Client: The target is the biopolymer transport protein ExbD/TolR from Bacteroidales.

Target sequence: MLLPQGKQQTSAKPLTRVIIDKDLNFYAGFGNEKEQPLQLAELTTFLQACADKEPEMYVALYADESVPYREIVRILNIANENHFKMVLATRPPEEK

Starting nanobody, numbered sequentially: QLQLQESGPGLVKPSETLSLTCTVSGGSSLFFAAQQGWIRQPPGKGLEWIGHIDEFGNTYYEPSLENRVTISVDTSKNQFSLKLSSVTAADTAVYYCARWDLIRRTDHRGQGTLVTVSS

Co-folded model of the target and the binder:
């Protein structure tokens, strides 16, 4: 990795990143920490630990375009059931 | 094919501002789910992280440089830039732009451009 992780954060609210790659592998990271692999079964525990560190955090979900939509909904429902603020990251909007 | 290309002056006078631009090419929406930044290698030394900007625009800078460095993005031009003010001979280095793709888990680096700080 050419860009280091874990450097001093800005004053913006920390976020947690959850990533699903094309092979349905999960990675997650708190703030600017390097995302690490995890199993879906570990996701709730990981996110709760992040929320304990920063109660105002939100979770950005990034998914490869090939990930089936039902998997995205499944993850969003897990976040909603556990009261995590999770949003699906989308491409930057174009002005109409 | 994703490519990064540095551009800018190769010679900068002491006390002036070093200004470099990185152009990212090889697709559309190149800044989506990606982080961009700058590293440098002074002569005879290892790689040094300067800073990066995340996909939301938050900036992270090396503490020893943070009062002299600005990193910015222009998504309409698929470019990001480095400004390093008040340069001295210690800022002479090969400067590389770099990009991390969050979803693909891949690093990309430009070829590098030598910037010499000299009278």
């Amino acid at each position: 990795m050419l860009l280091p992780q874990g450097k001093q954060q800005t004053s913006a609210k920390p976020l947690t990143r959850v990533i699903i790659d094309k092979d349905l592998n999960f990675y997650a990271g708190f703030g600017n920490e390097k995302e690490q692999p995890l199993q879906l079964a570990e996701l709730t525990t990981f996110l709760q630990a992040c929320a304990d560190k920063e109660p105002e955090m939100y979770v950005a979900l990034y998914a490869d375009e090939s990930v089936p939509y039902r998997e995205i909904v499944r993850i969003l429902n897990i976040a909603n059931e556990n009261h995590f603020k999770m949003v699906l990251a989308t491409r930057p909007p174009e002005e109409k | 094919q994703l490519q990064l290309q540095e551009s800018g002056p190769g010679l900068v006078k002491p006390s002036e501002t070093l200004s470099l631009t990185c152009t990212v090419s090889g697709g559309s929406s190149l800044f989506f789910a990606a982080q961009q930044g700058w590293i440098r290698q002074p002569p005879g030394k290892g790689l040094e992280w300067i800073g990066h900007i995340d996909e939301f625009g938050n900036t992270y800078y090396e503490p020893s440089l943070e009062n002299r460095v600005t990193i910015s993005v222009d998504t309409s031009k698929n470019q990001f830039s480095l400004k390093l003010s008040s340069v001295t001979a210690a800022d002479t280095a090969v400067y590389y732009c770099a990009r991390w793709d969050l979803i693909r888990r891949t690093d990309h680096r430009g070829q590098g451009t030598l910037v010499t700080v000299s009278s």

Consultant: All structures and effects on binding here are a prediction model's presumably reasonable guesses rather than measurements.

Client: What do the nanobody mutations Q36L and E55N do?

Consultant: Q36 in CDR1 has no steady target contact, while E55 in CDR2 forms a salt bridge with target R17 and both packs against and hydrogen-bonds to target Y62. Predicted affinity is far lower, so the starting nanobody remains our reference. No reliable pose emerges, and either mutation could be responsible.

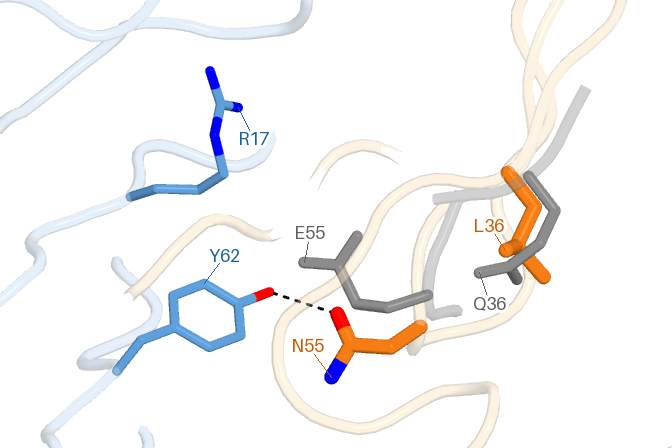
E55N and Q36L with target R17 and Y62; old side chains are gray, new ones orange and target residues blue. Here and below, any dashes link polar atoms that lie close in one sampled model; the description keeps to bonds found in a majority of the models.

Client: What about H52L with L102G?

Consultant: H52 in CDR2 grazes target L3 and P4, and L102 in CDR3 rests against target R17 and Y62. Computed binding drops sharply, leaving no trustworthy placement. Glycine probably removes useful packing, though H52L may contribute.

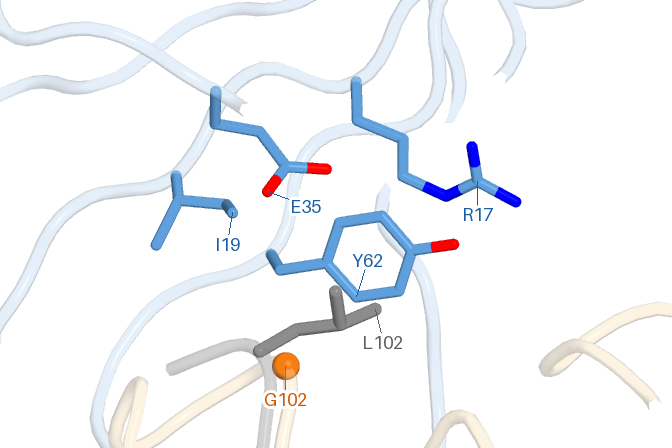
L102G overlaid on the reference pose, with target R17, I19, E35 and Y62.

Client: And W100D with R105I, both in CDR3?

Consultant: W100 brushes target L3 and E35. R105 lies against target Y27, salt-bridges to target E35 and hydrogen-bonds to its backbone. The pair is predicted to destabilize the complex greatly. The pose is unresolved, but adding an acid and removing a base near that glutamate is plausibly unfavorable.

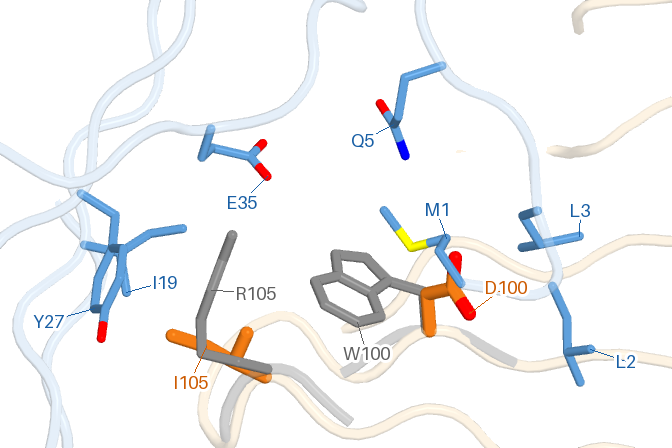
R105I and W100D overlaid on the reference pose, with target L3, Y27 and E35.

Client: How does W100Y fare?

Consultant: It replaces the tryptophan that skims target L3 and E35, and predicted affinity is about the same. The tyrosine hydrogen-bonds to target K34, while binder R105 loses its salt bridge, so gain and loss may cancel. The reference keeps W100.

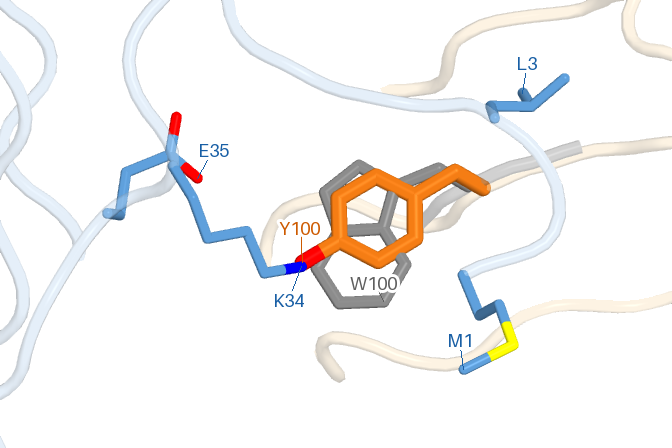
W100Y with target M1, L3, K34 and E35.

Client: What happens with S28F and I103P?

Consultant: S28 in CDR1 just reaches target R91, and I103 in CDR3 sits against target Y62, A63 and D64. The modelled interaction gets much weaker, with no dependable pose. Proline may distort CDR3, or the bulky phenylalanine may fit poorly.

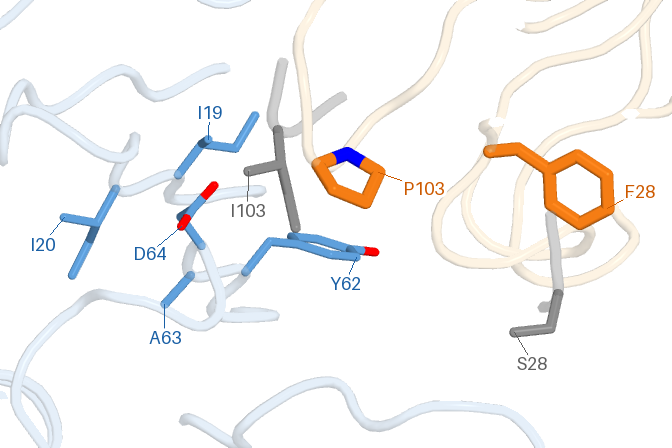
I103P and S28F overlaid on the reference pose, with target Y62, A63 and D64.

Client: And I103W with D107F?

Consultant: I103 covers that same patch, and D107 in CDR3 leans on target L2. This design is predicted to weaken binding severely and cannot be placed reliably. Tryptophan may be too large here, but its effect is not isolated.

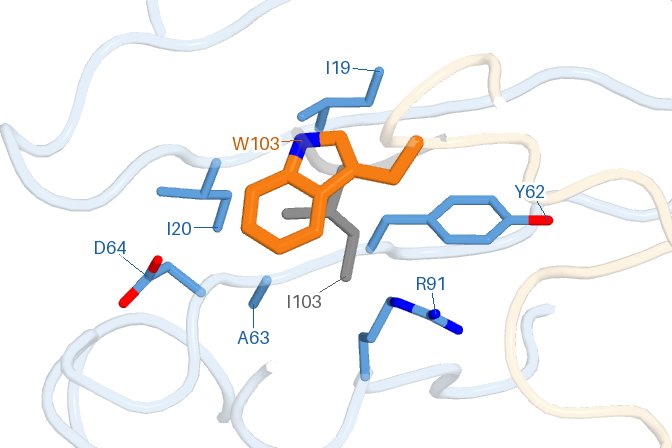
I103W with target I19, Y62, A63 and D64.

Client: Suppose E55V accompanies W100Y?

Consultant: E55 engages target R17 and Y62, while W100 lightly touches target L3 and E35. Computed binding goes far down, and no clear pose remains. Since W100Y alone changes little, suspicion falls on valine, whose side chain cannot hydrogen-bond to target Y62.

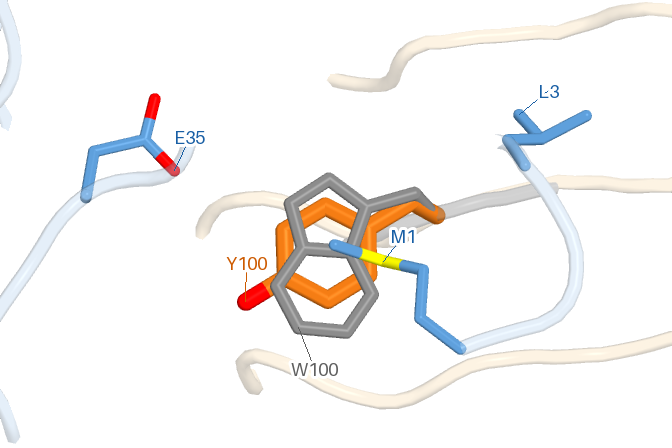
W100Y overlaid on the reference pose, with target M1, L3 and E35.

Client: What about E55V with F31W?

Consultant: F31 in CDR1 lacks a lasting target contact, whereas E55 holds target R17 and Y62. Predicted affinity is much lower, with the placement uncertain. That fits the suspicion about valine without clearing F31W.

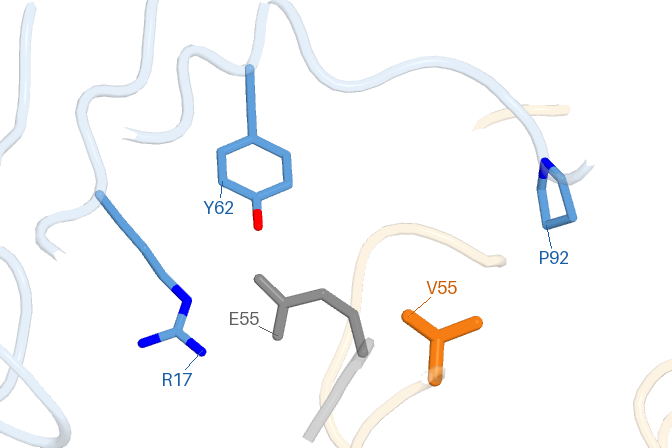
E55V overlaid on the reference pose, with target R17, Y62 and P92.

Client: What does W100R do?

Consultant: W100 has only glancing contact with target L3 and E35, and computed binding stays about level, so the reference stands. The arginine salt-bridges to target E35, but binder R105 loses its own bridge there and binder L102 leaves target R17. One charge pair apparently replaces another.

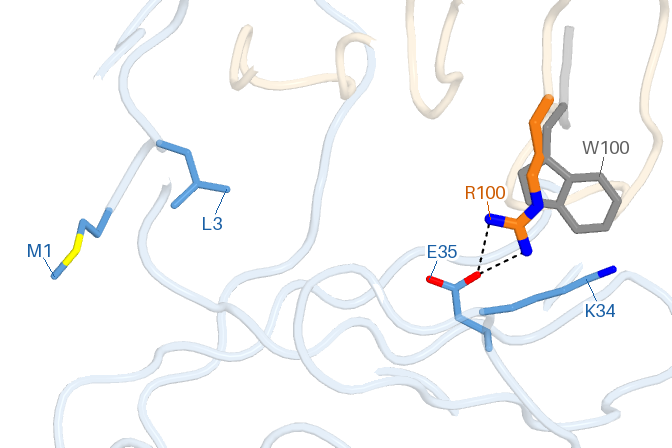
W100R with target M1, L3, K34 and E35.

Client: And E55L with R105N?

Consultant: E55 pairs with target R17 and Y62, and R105 with target Y27 and E35. Replacing both is predicted to destabilize the complex heavily. No convincing pose results; lost polar contacts at either site could explain it.

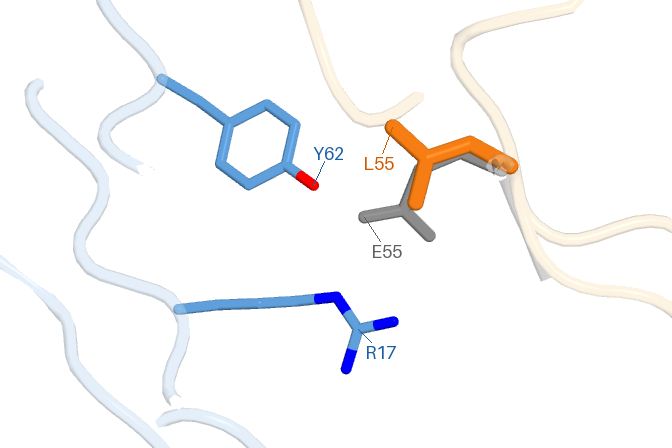
E55L overlaid on the reference pose, with target R17 and Y62.

Client: How about L30T with E55S?

Consultant: L30 in CDR1 makes no consistent target contact; E55 has its salt bridge to target R17 and hydrogen bond to target Y62. The modelled interaction gets stronger, and this design becomes the reference.

T30 still has no steady partner, while S55 keeps the hydrogen bond. The pose shifts: binder F56 meets target A89, binder T59 makes a backbone-to-backbone hydrogen bond with target A12, and binder Y60 packs against that alanine. Binder positions 54 and 55 both lose salt bridges to target R17, and binder S29 and F32 release target R91 and P92, respectively. A small hydroxyl side chain may let CDR2 settle differently, though neither mutation can take sole credit.

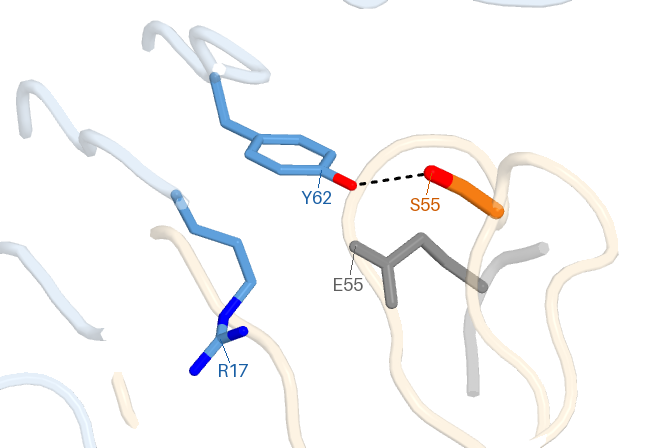
E55S with target R17 and Y62.

Client: From there, what do I103L and R105I do?

Consultant: I103 contacts target Y62, A63 and D64, while R105 meets target Y27 and the backbone of target E35. Predicted affinity is far lower, with no credible pose. Isoleucine cannot supply arginine's side-chain hydrogen bond, and leucine's different branching may also matter.

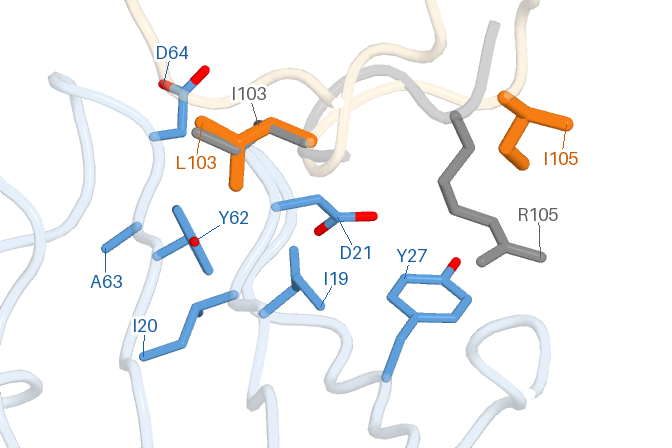
I103L and R105I overlaid on the reference pose, with target Y27, Y62, A63 and D64.

Client: And D54I with D107G?

Consultant: D54 in CDR2 now grazes target L15, and D107 grazes target K34. Computed binding goes down. I54 packs against target L15 and R17, and G107 has no steady partner. The nanobody shifts, gaining some packing but losing its backbone hydrogen bonds from T59 to target A12 and Y61 to target S11. Those losses seem to outweigh the gains.

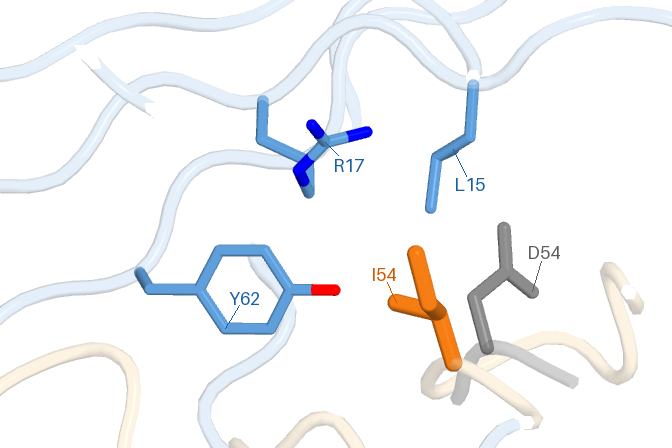
D54I with target L15, R17 and Y62.

Client: What about W49Q?

Consultant: This framework tryptophan only brushes target N32. The mutation is predicted to strengthen binding and joins the reference. Q49 has no steady target contact, so the contacts do not explain the gain.

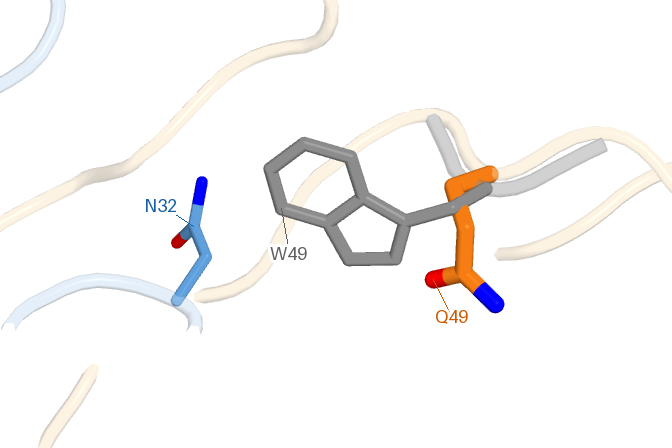
W49Q with target N32.

Client: How does Q36L fare alone?

Consultant: Q36 has no regular partner on the target. Predicted affinity is lower with leucine, which has none either. The pose moves: binder Y60 trades target A12 for G31 and N32, binder Y61 loses its bond to target S11, and binder E66 leaves target T10. The effect is presumably indirect, perhaps through how the loops are supported.

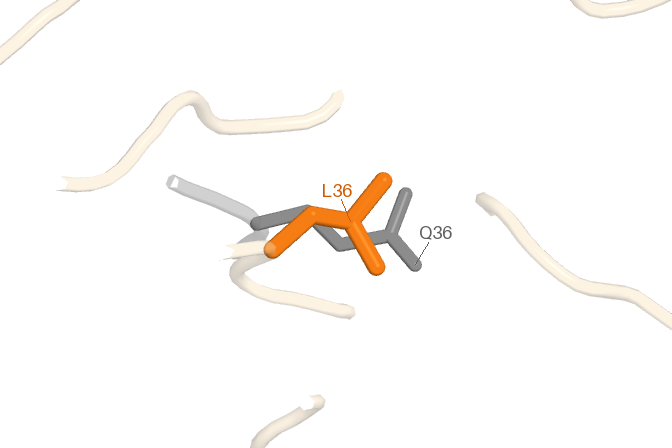
Q36L, with no target residue close enough to draw.

Client: And L102Y with R105W?

Consultant: L102 rests on target R17 and Y62, and R105 on target Y27 while bonding to the backbone of target E35. The modelled interaction gets far weaker, without a dependable pose. The large rings may crowd this surface, though their effects cannot be separated.

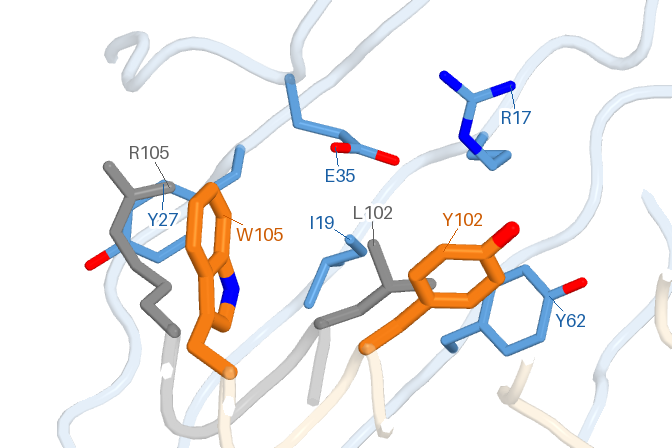
L102Y and R105W with target R17, Y27, E35 and Y62.

Client: What happens with Q36L and T106S?

Consultant: Neither Q36 nor T106, in CDR3, touches the target consistently. The pair is predicted to destabilize the complex. The new residues make no steady contact either, but the nanobody moves. Its N58, T59 and Y60 all leave target A12, and new packing on target K13, I19 and N32 apparently does not compensate. Q36L could suffice to explain this.

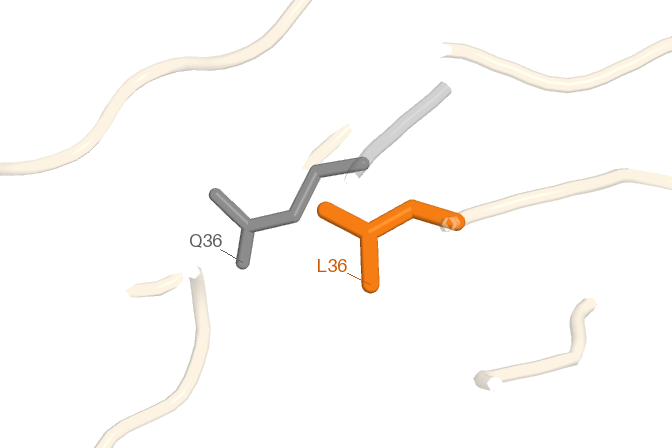
Q36L, with no target residue within drawing distance.

Client: What does W100Y do on this reference?

Consultant: Here W100 hydrogen-bonds to target E35. Computed binding goes down steeply. Y100 only skims target K34 and E35, and the shifted pose loses the backbone bonds to target S11 and A12. A mutation that is neutral in the starting design probably costs more here because the tryptophan's ring NH now helps hold the pose.

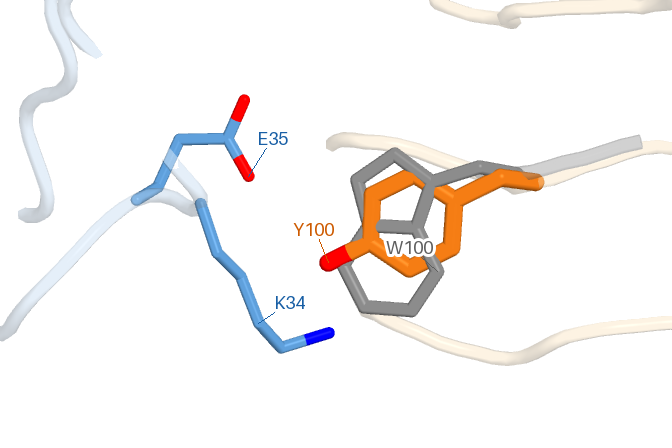
W100Y with target K34 and E35.

Client: Which design is best overall?

Consultant: The one carrying L30T, W49Q and E55S. Its predicted affinity is far higher than the starting nanobody's, and its interface is modelled with moderate confidence.

Final sequence: QLQLQESGPGLVKPSETLSLTCTVSGGSSTFFAAQQGWIRQPPGKGLEQIGHIDSFGNTYYEPSLENRVTISVDTSKNQFSLKLSSVTAADTAVYYCARWDLIRRTDHRGQGTLVTVSS

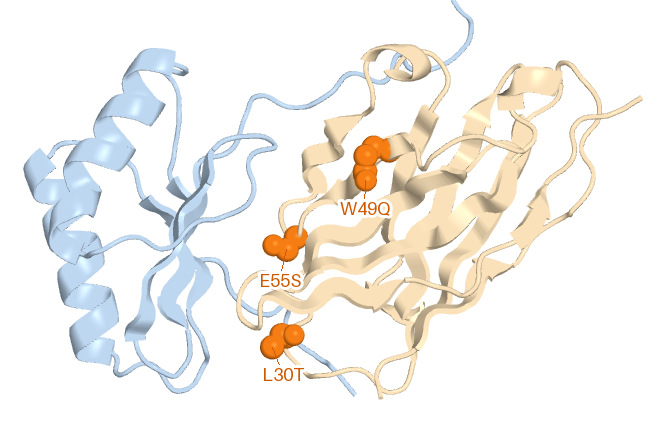
The whole final complex, with the target pale blue, the binder pale orange and the side chains from L30T, W49Q and E55S as orange spheres.

Client: So what does this target want from a binder?

Consultant: The predictions favor a CDR2 that lies along the target's Q9 to A12 loop, with backbone hydrogen bonds from binder T59 and Y61 and packing from binder N58, Y60 and framework E66. Aromatic side chains cover another patch: binder F56 on target A60, Y62, V87 and A89, and binder F32 on target A89 to R91.

In CDR3, they favor medium-sized aliphatic residues at 102 and 103 around target Y62, tryptophan at 100 to bond with target E35, and arginine at 105 to reach target Y27 and the E35 backbone. Elsewhere in the binder, they favor glutamine at 36 and 49, and serine at 55 together with threonine at 30.

They argue against leucine at 36, hydrophobic residues at 55, reshaping 102, 103 or 105, and trading the grip on the target loop for packing elsewhere. The advice on 55, 102, 103 and 105 rests on paired mutations, so it is less certain position by position.